# Minibinder mutants against a bacterial acylphosphatase

Target acylphosphatase: MSEPKDAPARDAGDVLVTVHGRVQGVGFRESMIAAAMALGVSGWVRNRIEGSVEAVLRGTPQARQALLRWSQRGPAAARVERVEVRPASAQESELVRDGFRRLETR

Starting binder: SASLANGTLRIRPPKDAGSPAELTVGYRGLEMTYRYDARDSLAPPTLIEVKSDESLLTPEERARLRARLAERAKERIAMFREPPAAAQ

The two are predicted to dock like this:
Amino acid sequence: MSEPKDAPARDAGDVLVTVHGRVQGVGFRESMIAAAMALGVSGWVRNRIEGSVEAVLRGTPQARQALLRWSQRGPAAARVERVEVRPASAQESELVRDGFRRLETR
Amino acid sequence: SASLANGTLRIRPPKDAGSPAELTVGYRGLEMTYRYDARDSLAPPTLIEVKSDESLLTPEERARLRARLAERAKERIAMFREPPAAAQ
Repeated sequence: MSEPKDAPARDAGDVLVTVHGRVQGVGFRESMIAAAMALGVSGWVRNRIEGSVEAVLRGTPQARQALLRWSQRGPAAARVERVEVRPASAQESELVRDGFRRLETR
Repeated sequence: SASLANGTLRIRPPKDAGSPAELTVGYRGLEMTYRYDARDSLAPPTLIEVKSDESLLTPEERARLRARLAERAKERIAMFREPPAAAQ
């Protein structure tokens, strides 16, 4: 009997994305939330004190890829210099809820 | 094949229209960096750098992983290239 929930497949695919450049104070997080909602990506986004924006993306491989493609540019005022992607840790994935939300700066 | 869930990815977008982009795929201490034209989906990517932590993989393991990462990089670059703008 398969499990009633499909959470392991979703958790196994979560990625942490770190966006470097001129990416804070330019509406990046707000625009990313809007893009995530349009693409059906769950997760979260926050500023890091050292100046990057980091996010966890949960969704189908296609949806995560579309949001990653968006993050290479971000909103018009942003200047993205580098995007880094790795598997999300369990702690990072644990913060994901329904939808895509902003977390406090850390 | 190496999956995004188990590996790393780094993208340096083009600075200007017409400038190349770079993409690095990595897994278990092997990283492969490609340069590609973000606007021309028919131009093949160019492998420009391979870095390997020899303490993590035997030469045979490295050769097999290199082949998998090369295919992953090709797949990822195809996904990140822009579609032709004239259709929209």

All structures here are computed models, so every effect on binding is a prediction rather than a measurement.

## R76Y

Binder Arg76, in the helix, only grazes target Gln65. What does tyrosine do there?

Prediction: The mutant comes out ahead and becomes the template, the best design so far and the basis for further replacements. Tyr76 makes no steady target contact, but the pose shifts and binder Ile11 now packs against target Val83, so the benefit may be indirect.

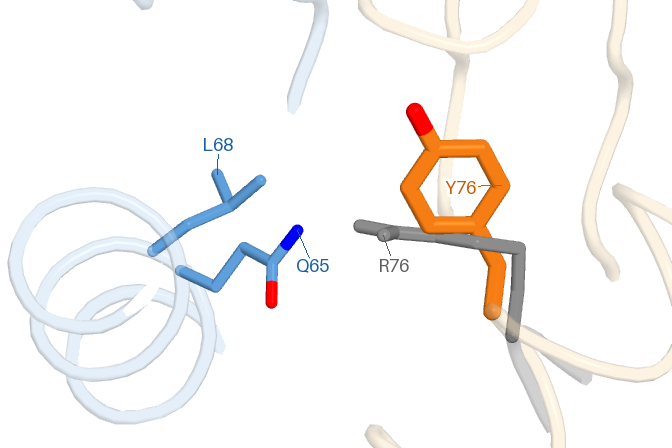
R76Y near target Gln65 and Leu68, with the old side chain gray, the new one orange and target residues blue. Each close-up shows one of several predicted models, with close polar atoms joined by dashes; the text goes by what most predictions agree on, which may be fewer bonds.

## R10L/P13R

Binder Arg10, on the first strand, lies against target Arg82 and Glu84, while binder Pro13, just beyond it, rests on target Gln72. Can leucine and arginine take their places?

Prediction: This is expected to be a much weaker binder than the template. No reliable pose emerges, so neither replacement can be singled out.

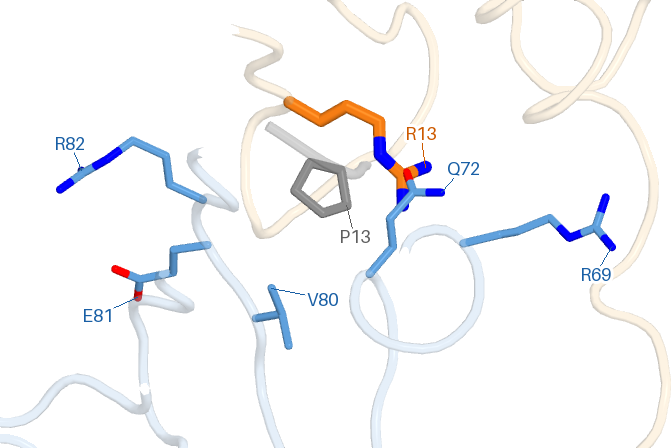
P13R overlaid on the template's pose, near target Arg69, Gln72 and Val80 to Arg82.

## R10F/L65M

What if binder Arg10, beside target Arg82 and Glu84, becomes phenylalanine, and binder Leu65, which skims target Pro8, becomes methionine?

Prediction: The pair is predicted to destabilize the complex greatly. Phe10 keeps the same neighbors, and Met65 has no steady partner. The pose moves, and despite gains elsewhere, binder Leu9, Ile11 and Pro13 lose their packing on target Val85, Val83 and Gln72, respectively. A less snug strand is a plausible cause.

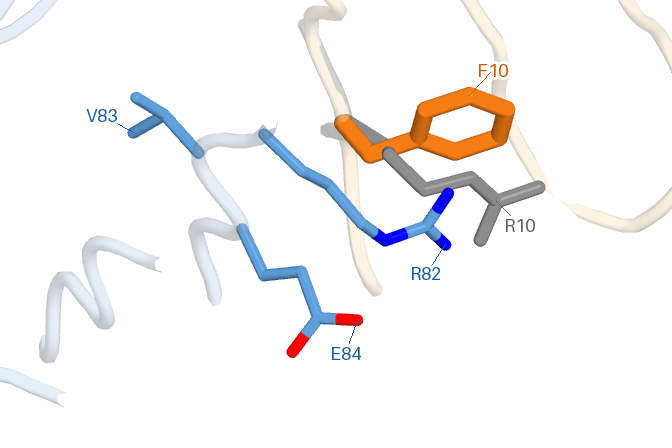
R10F beside target Arg82, Val83 and Glu84.

## L69G/Q88S

Neither Leu69 in the binder's helix nor Gln88 at its tip touches the target steadily. How do glycine and serine fare?

Prediction: The effect is negative. Neither new residue makes steady contact, but the pose shifts and binder Ile11 leaves target Gln72. Glycine may loosen the helix, though its effect is not isolated.

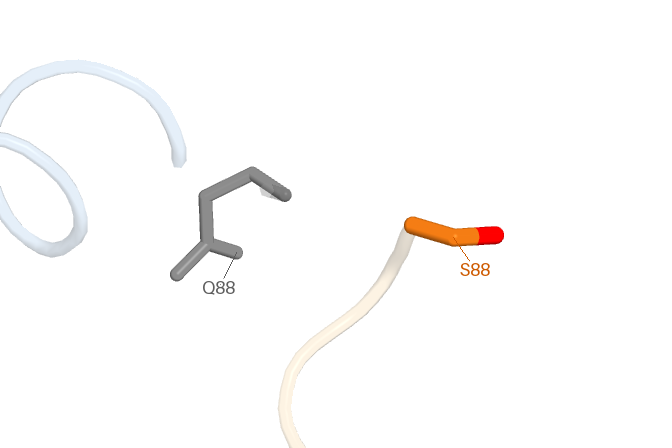
Q88S, with the old binder overlaid on the new pose and no target residue close enough to draw.

## F80E

Binder Phe80 packs against Leu68, Arg69 and Gln72 on a target helix. How does glutamate compare?

Prediction: The mutant falls far behind the template. Glu80 hydrogen-bonds to target Gln72, but the ring's packing is gone, as is that of binder Ile11 on target Val83. This patch seems to need a broad nonpolar surface more than a charge, even with an arginine nearby.

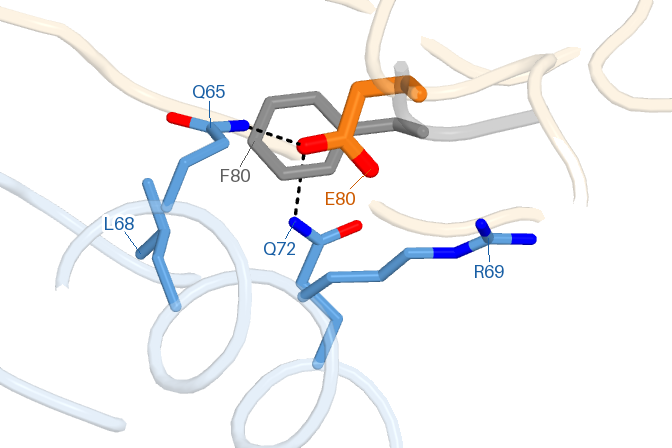
F80E among target Gln65, Leu68, Arg69 and Gln72.

## R10Y

What happens when tyrosine alone replaces binder Arg10 over target Arg82 and Glu84?

Prediction: A weaker binder is expected. Tyr10 keeps both neighbors, but the pose shifts, and binder Leu9, Ile11 and Pro13 lose the same packing as in R10F/L65M. New contacts from binder Thr8 and Tyr76 apparently do not compensate. The repeated pattern suggests that a ring here unsettles the strand.

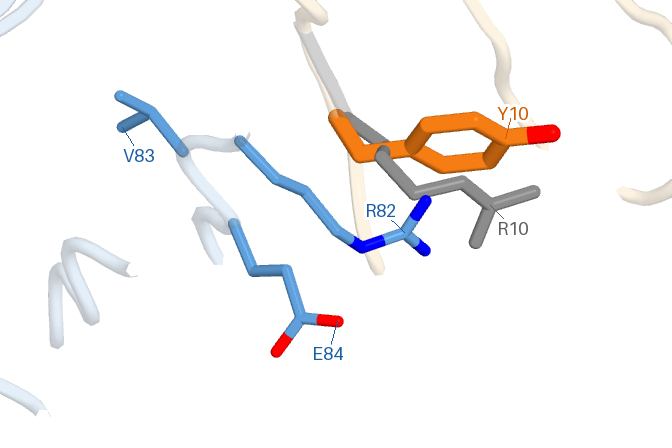
R10Y beside target Arg82, Val83 and Glu84.

## T8D/R12S

Binder Thr8 brushes target Val85, and binder Arg12 packs against target Arg82 despite their like charges. What do aspartate and serine bring?

Prediction: The effect is strongly negative. Asp8 only skims target Val85 to Pro87, and Ser12 hardly reaches target Glu81 and Arg82. In the shifted pose, binder Arg10 forms a salt bridge with target Glu84 but also nears Arg82. Lost packing at position 12 may outweigh any relief from repulsion, although Asp8 could contribute.

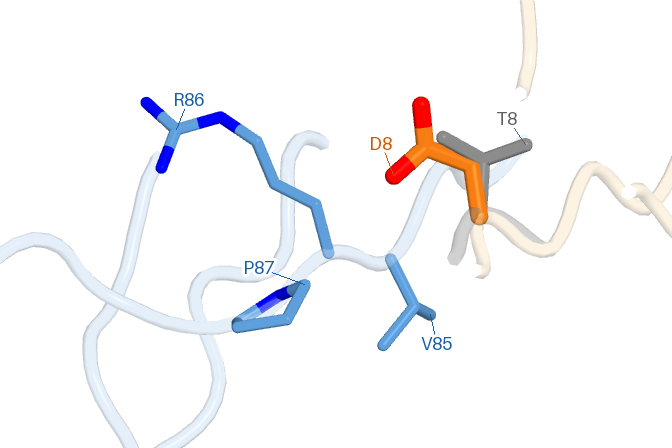
T8D near target Val85, Arg86 and Pro87.

## L9Y/R12Q

Binder Leu9 packs on target Val85 and hydrogen-bonds to it backbone to backbone, while binder Arg12 leans on target Arg82. How do tyrosine and glutamine perform?

Prediction: The mutant comes out well behind. Tyr9 preserves both interactions, and Gln12 packs on target Arg82 without the like charge, so the contacts do not explain the decline.

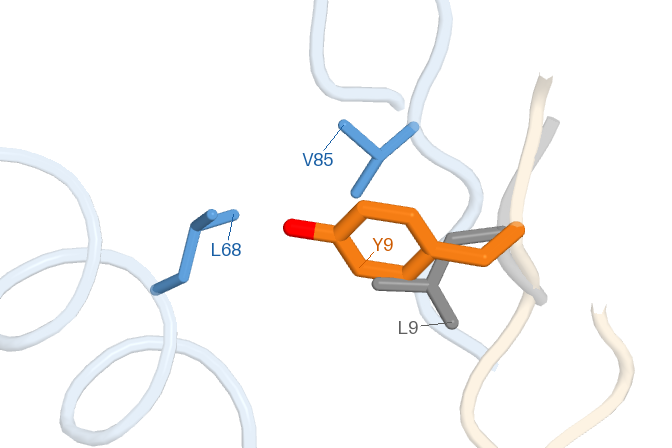
L9Y near target Leu68 and Val85.

## S3W/R28Y

Binder loop residues Ser3 and Arg28 lightly touch target Asp11 and Lys5, respectively. What is the effect of tryptophan and tyrosine?

Prediction: These replacements are expected to destabilize the complex. The pose shifts, with Trp3 grazing target Pro8 and Tyr28 packing on target Pro4. That N-terminal stretch may be too flexible to anchor large rings.

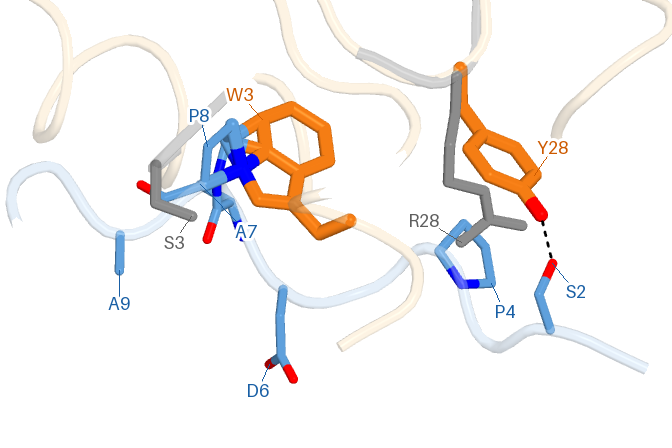
S3W/R28Y, with the old binder overlaid on the new pose, near target Ser2, Pro4 and Asp6 to Ala9.

## P84K

Pro84, in the binder's tail, has no steady target contact. Does lysine make a difference?

Prediction: Binding is essentially unchanged, and the template keeps proline. Lys84 also finds no steady partner, which probably explains the tolerance.

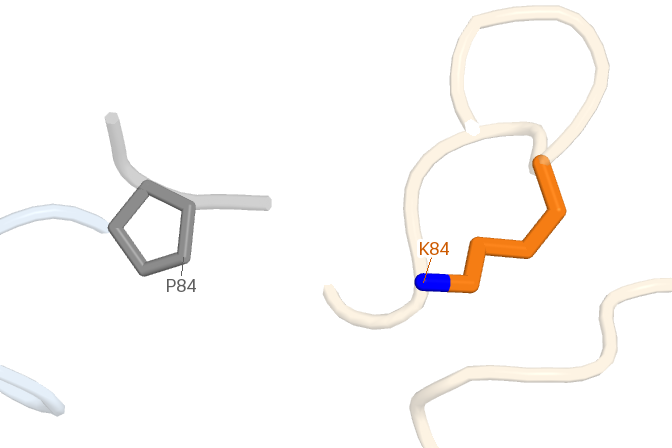
P84K, with the old binder overlaid on the new pose and no target residue within drawing range.

## R28S/E82D

Binder Arg28 just reaches target Lys5, and binder Glu82 forms a salt bridge with target Arg69. What follows from shortening them to serine and aspartate?

Prediction: A much weaker binder is expected. Ser28 has no steady contact, and Asp82 pairs with target Arg73 instead. Glutamate's longer reach to Arg69 may help position the tail, but the two replacements cannot be separated.

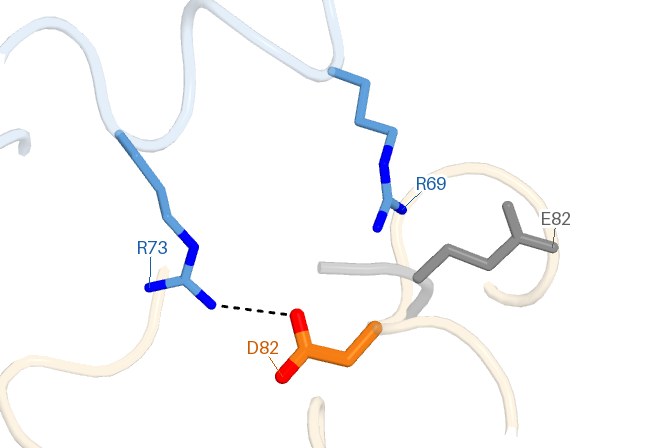
E82D with target Arg69 and Arg73.

## I11Q/P84S

Binder Ile11 packs on target Gln72 and Val83 and pairs with the Val83 backbone, whereas binder Pro84 has no steady partner. What about glutamine and serine?

Prediction: The mutant lands far behind, with no dependable pose. Since position 84 tolerates lysine, the likelier cause is a polar glutamine replacing the hydrophobic, strand-favoring isoleucine.

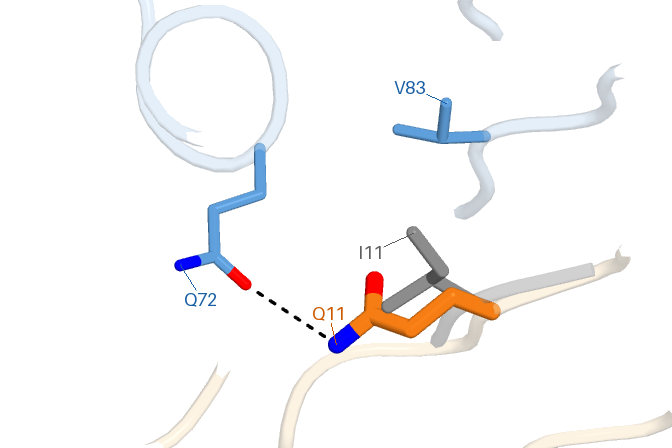
I11Q near target Gln72 and Val83.

## G7N

Binder Gly7, just before the first strand, lightly contacts target Val85, Arg86 and Pro87. How does asparagine affect the complex?

Prediction: It is predicted to destabilize the complex severely, and no trustworthy pose is found. The loop may be sensitive to local shape, but there are no contacts to show why.

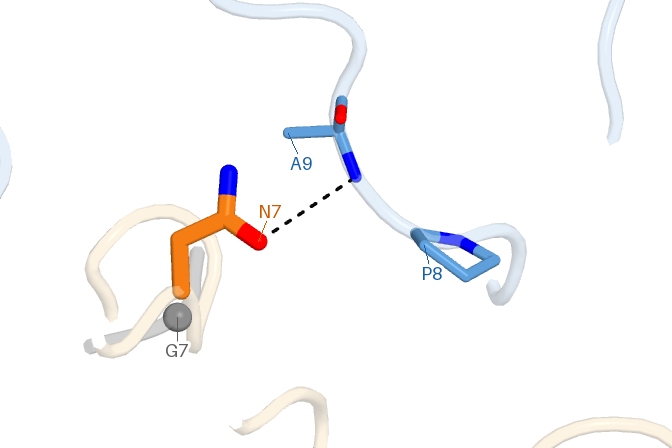
G7N with target Pro8 and Ala9.

## P13G/F80P

Binder Pro13 and Phe80 both rest on target Gln72, and Phe80 also covers target Leu68 and Arg69. What if they become glycine and proline?

Prediction: The effect is sharply negative, and the pose is uncertain. Both replacements remove packing surface, and proline may also distort the binder's helix, so either could be responsible.

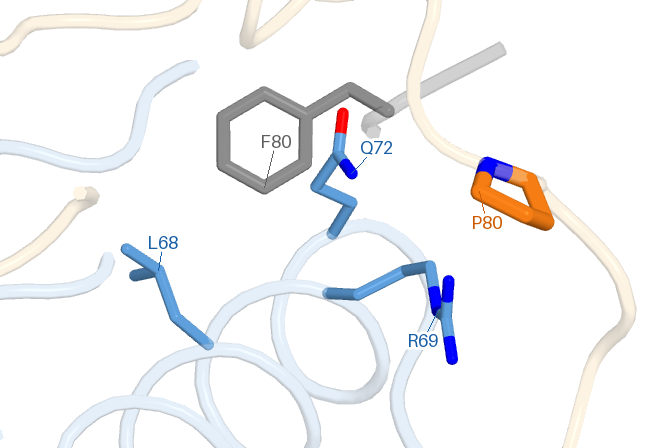
F80P overlaid on the template's pose, near target Leu68, Arg69 and Gln72.

## R10I

Can isoleucine stand in for binder Arg10 against target Arg82 and Glu84?

Prediction: The mutant comes out about level, and the template retains arginine. Ile10 packs on the same residues, suggesting that the charge is dispensable and that a branched, strand-favoring side chain fits better than a ring.

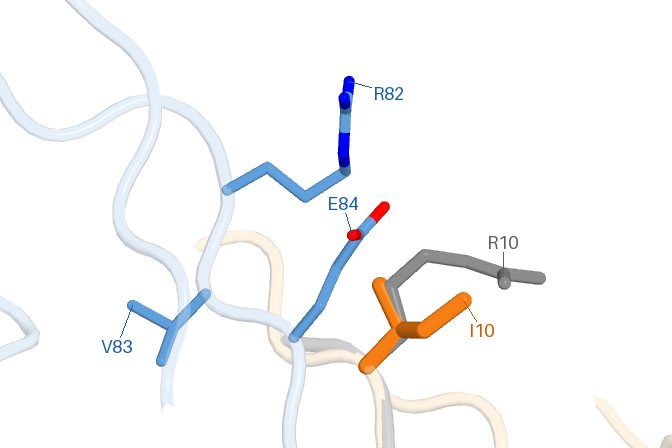
R10I beside target Arg82, Val83 and Glu84.

## G7P/A87L

Binder Gly7 skims target Val85 to Pro87, and Ala87 in the binder's tail has no steady contact. How do proline and leucine fare?

Prediction: This is expected to be a much stronger binder, and it becomes the template. Leu87 packs on target Ala35, Leu39 and Trp70, while Pro7 only brushes target Val85. As the pose shifts, binder Ile11 gains target Leu68, binder Thr8 gains target Arg86, and binder Glu82 forms a backbone hydrogen bond with target Arg69; binder Arg10 leaves target Glu84. Anchoring the tail on a hydrophobic patch is a likely reason, though proline may also help by stiffening its loop.

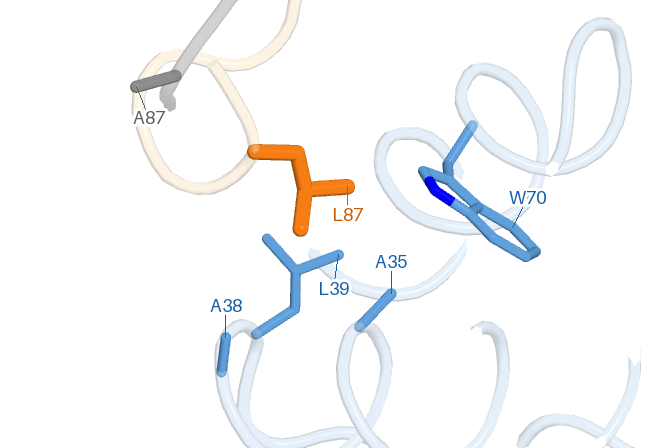
A87L, with the old binder overlaid on the new pose, near target Ala35, Ala38, Leu39 and Trp70.

## R39A/F80W

Binder Arg39 has no steady target contact, while binder Phe80 covers target Leu68, Arg69 and Gln72. What do alanine and tryptophan change?

Prediction: The pair is predicted to stabilize the complex, and both replacements are kept. Ala39 makes no steady contact. Trp80 retains the packing and adds a hydrogen bond to target Gln65 and a backbone one with Arg69. Binder Pro13 and Pro84 gain target Val80 and Leu39, respectively, while the latest contacts of binder Thr8 and Glu82 disappear. Tryptophan's broad ring and hydrogen-bond donor probably explain the gain, although it is not tested alone.

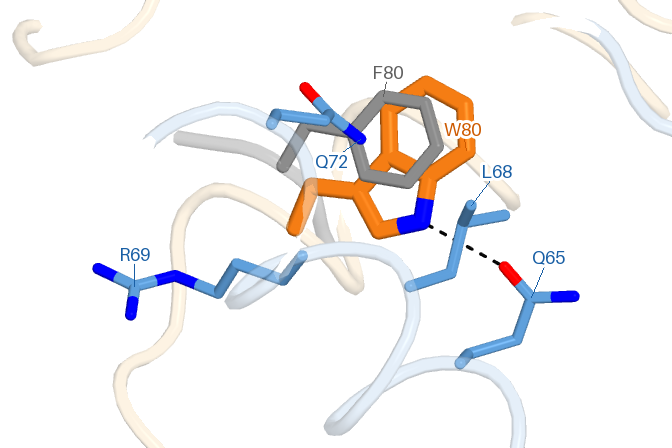
F80W among target Gln65, Leu68, Arg69 and Gln72.

## What this target wants from a binder

The best design, G7P/R39A/R76Y/F80W/A87L, comes out far ahead of the starting binder in the prediction, with a confidently modeled interface.

Final binder: SASLANPTLRIRPPKDAGSPAELTVGYRGLEMTYRYDAADSLAPPTLIEVKSDESLLTPEERARLRARLAERAKEYIAMWREPPAALQ

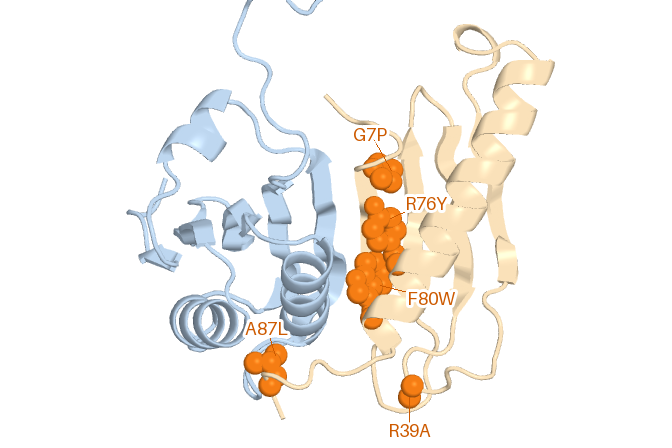
The final complex, with the target pale blue, the binder pale orange and side chains that differ from the start as orange spheres.

The predictions favor a binder strand that pairs with the backbone of target Val83 and Val85, using aliphatic side chains such as Leu9 and Ile11, followed by Pro13 against target Gln72 and Val80. Binder position 10 accepts arginine or isoleucine. Both mutants that replace binder Arg12 fall behind despite its like-charged neighbor, though each carries another replacement.

On the binder's helix, they favor a large aromatic at position 80 over target Leu68, Arg69 and Gln72, with Tyr76 and Met79 against target Gln65. In the tail, they favor a hydrophobic residue such as Leu87 on target Ala35, Leu39 and Trp70, a gain seen together with binder Pro7.

The predictions argue against rings at binder position 10, asparagine at 7 and glutamate at 80. Less certainly, because they come only in pairs, they also disfavor a polar residue at 11, glycine or proline in the helix, a shorter acid at 82 and bulky groups facing the target's N-terminus.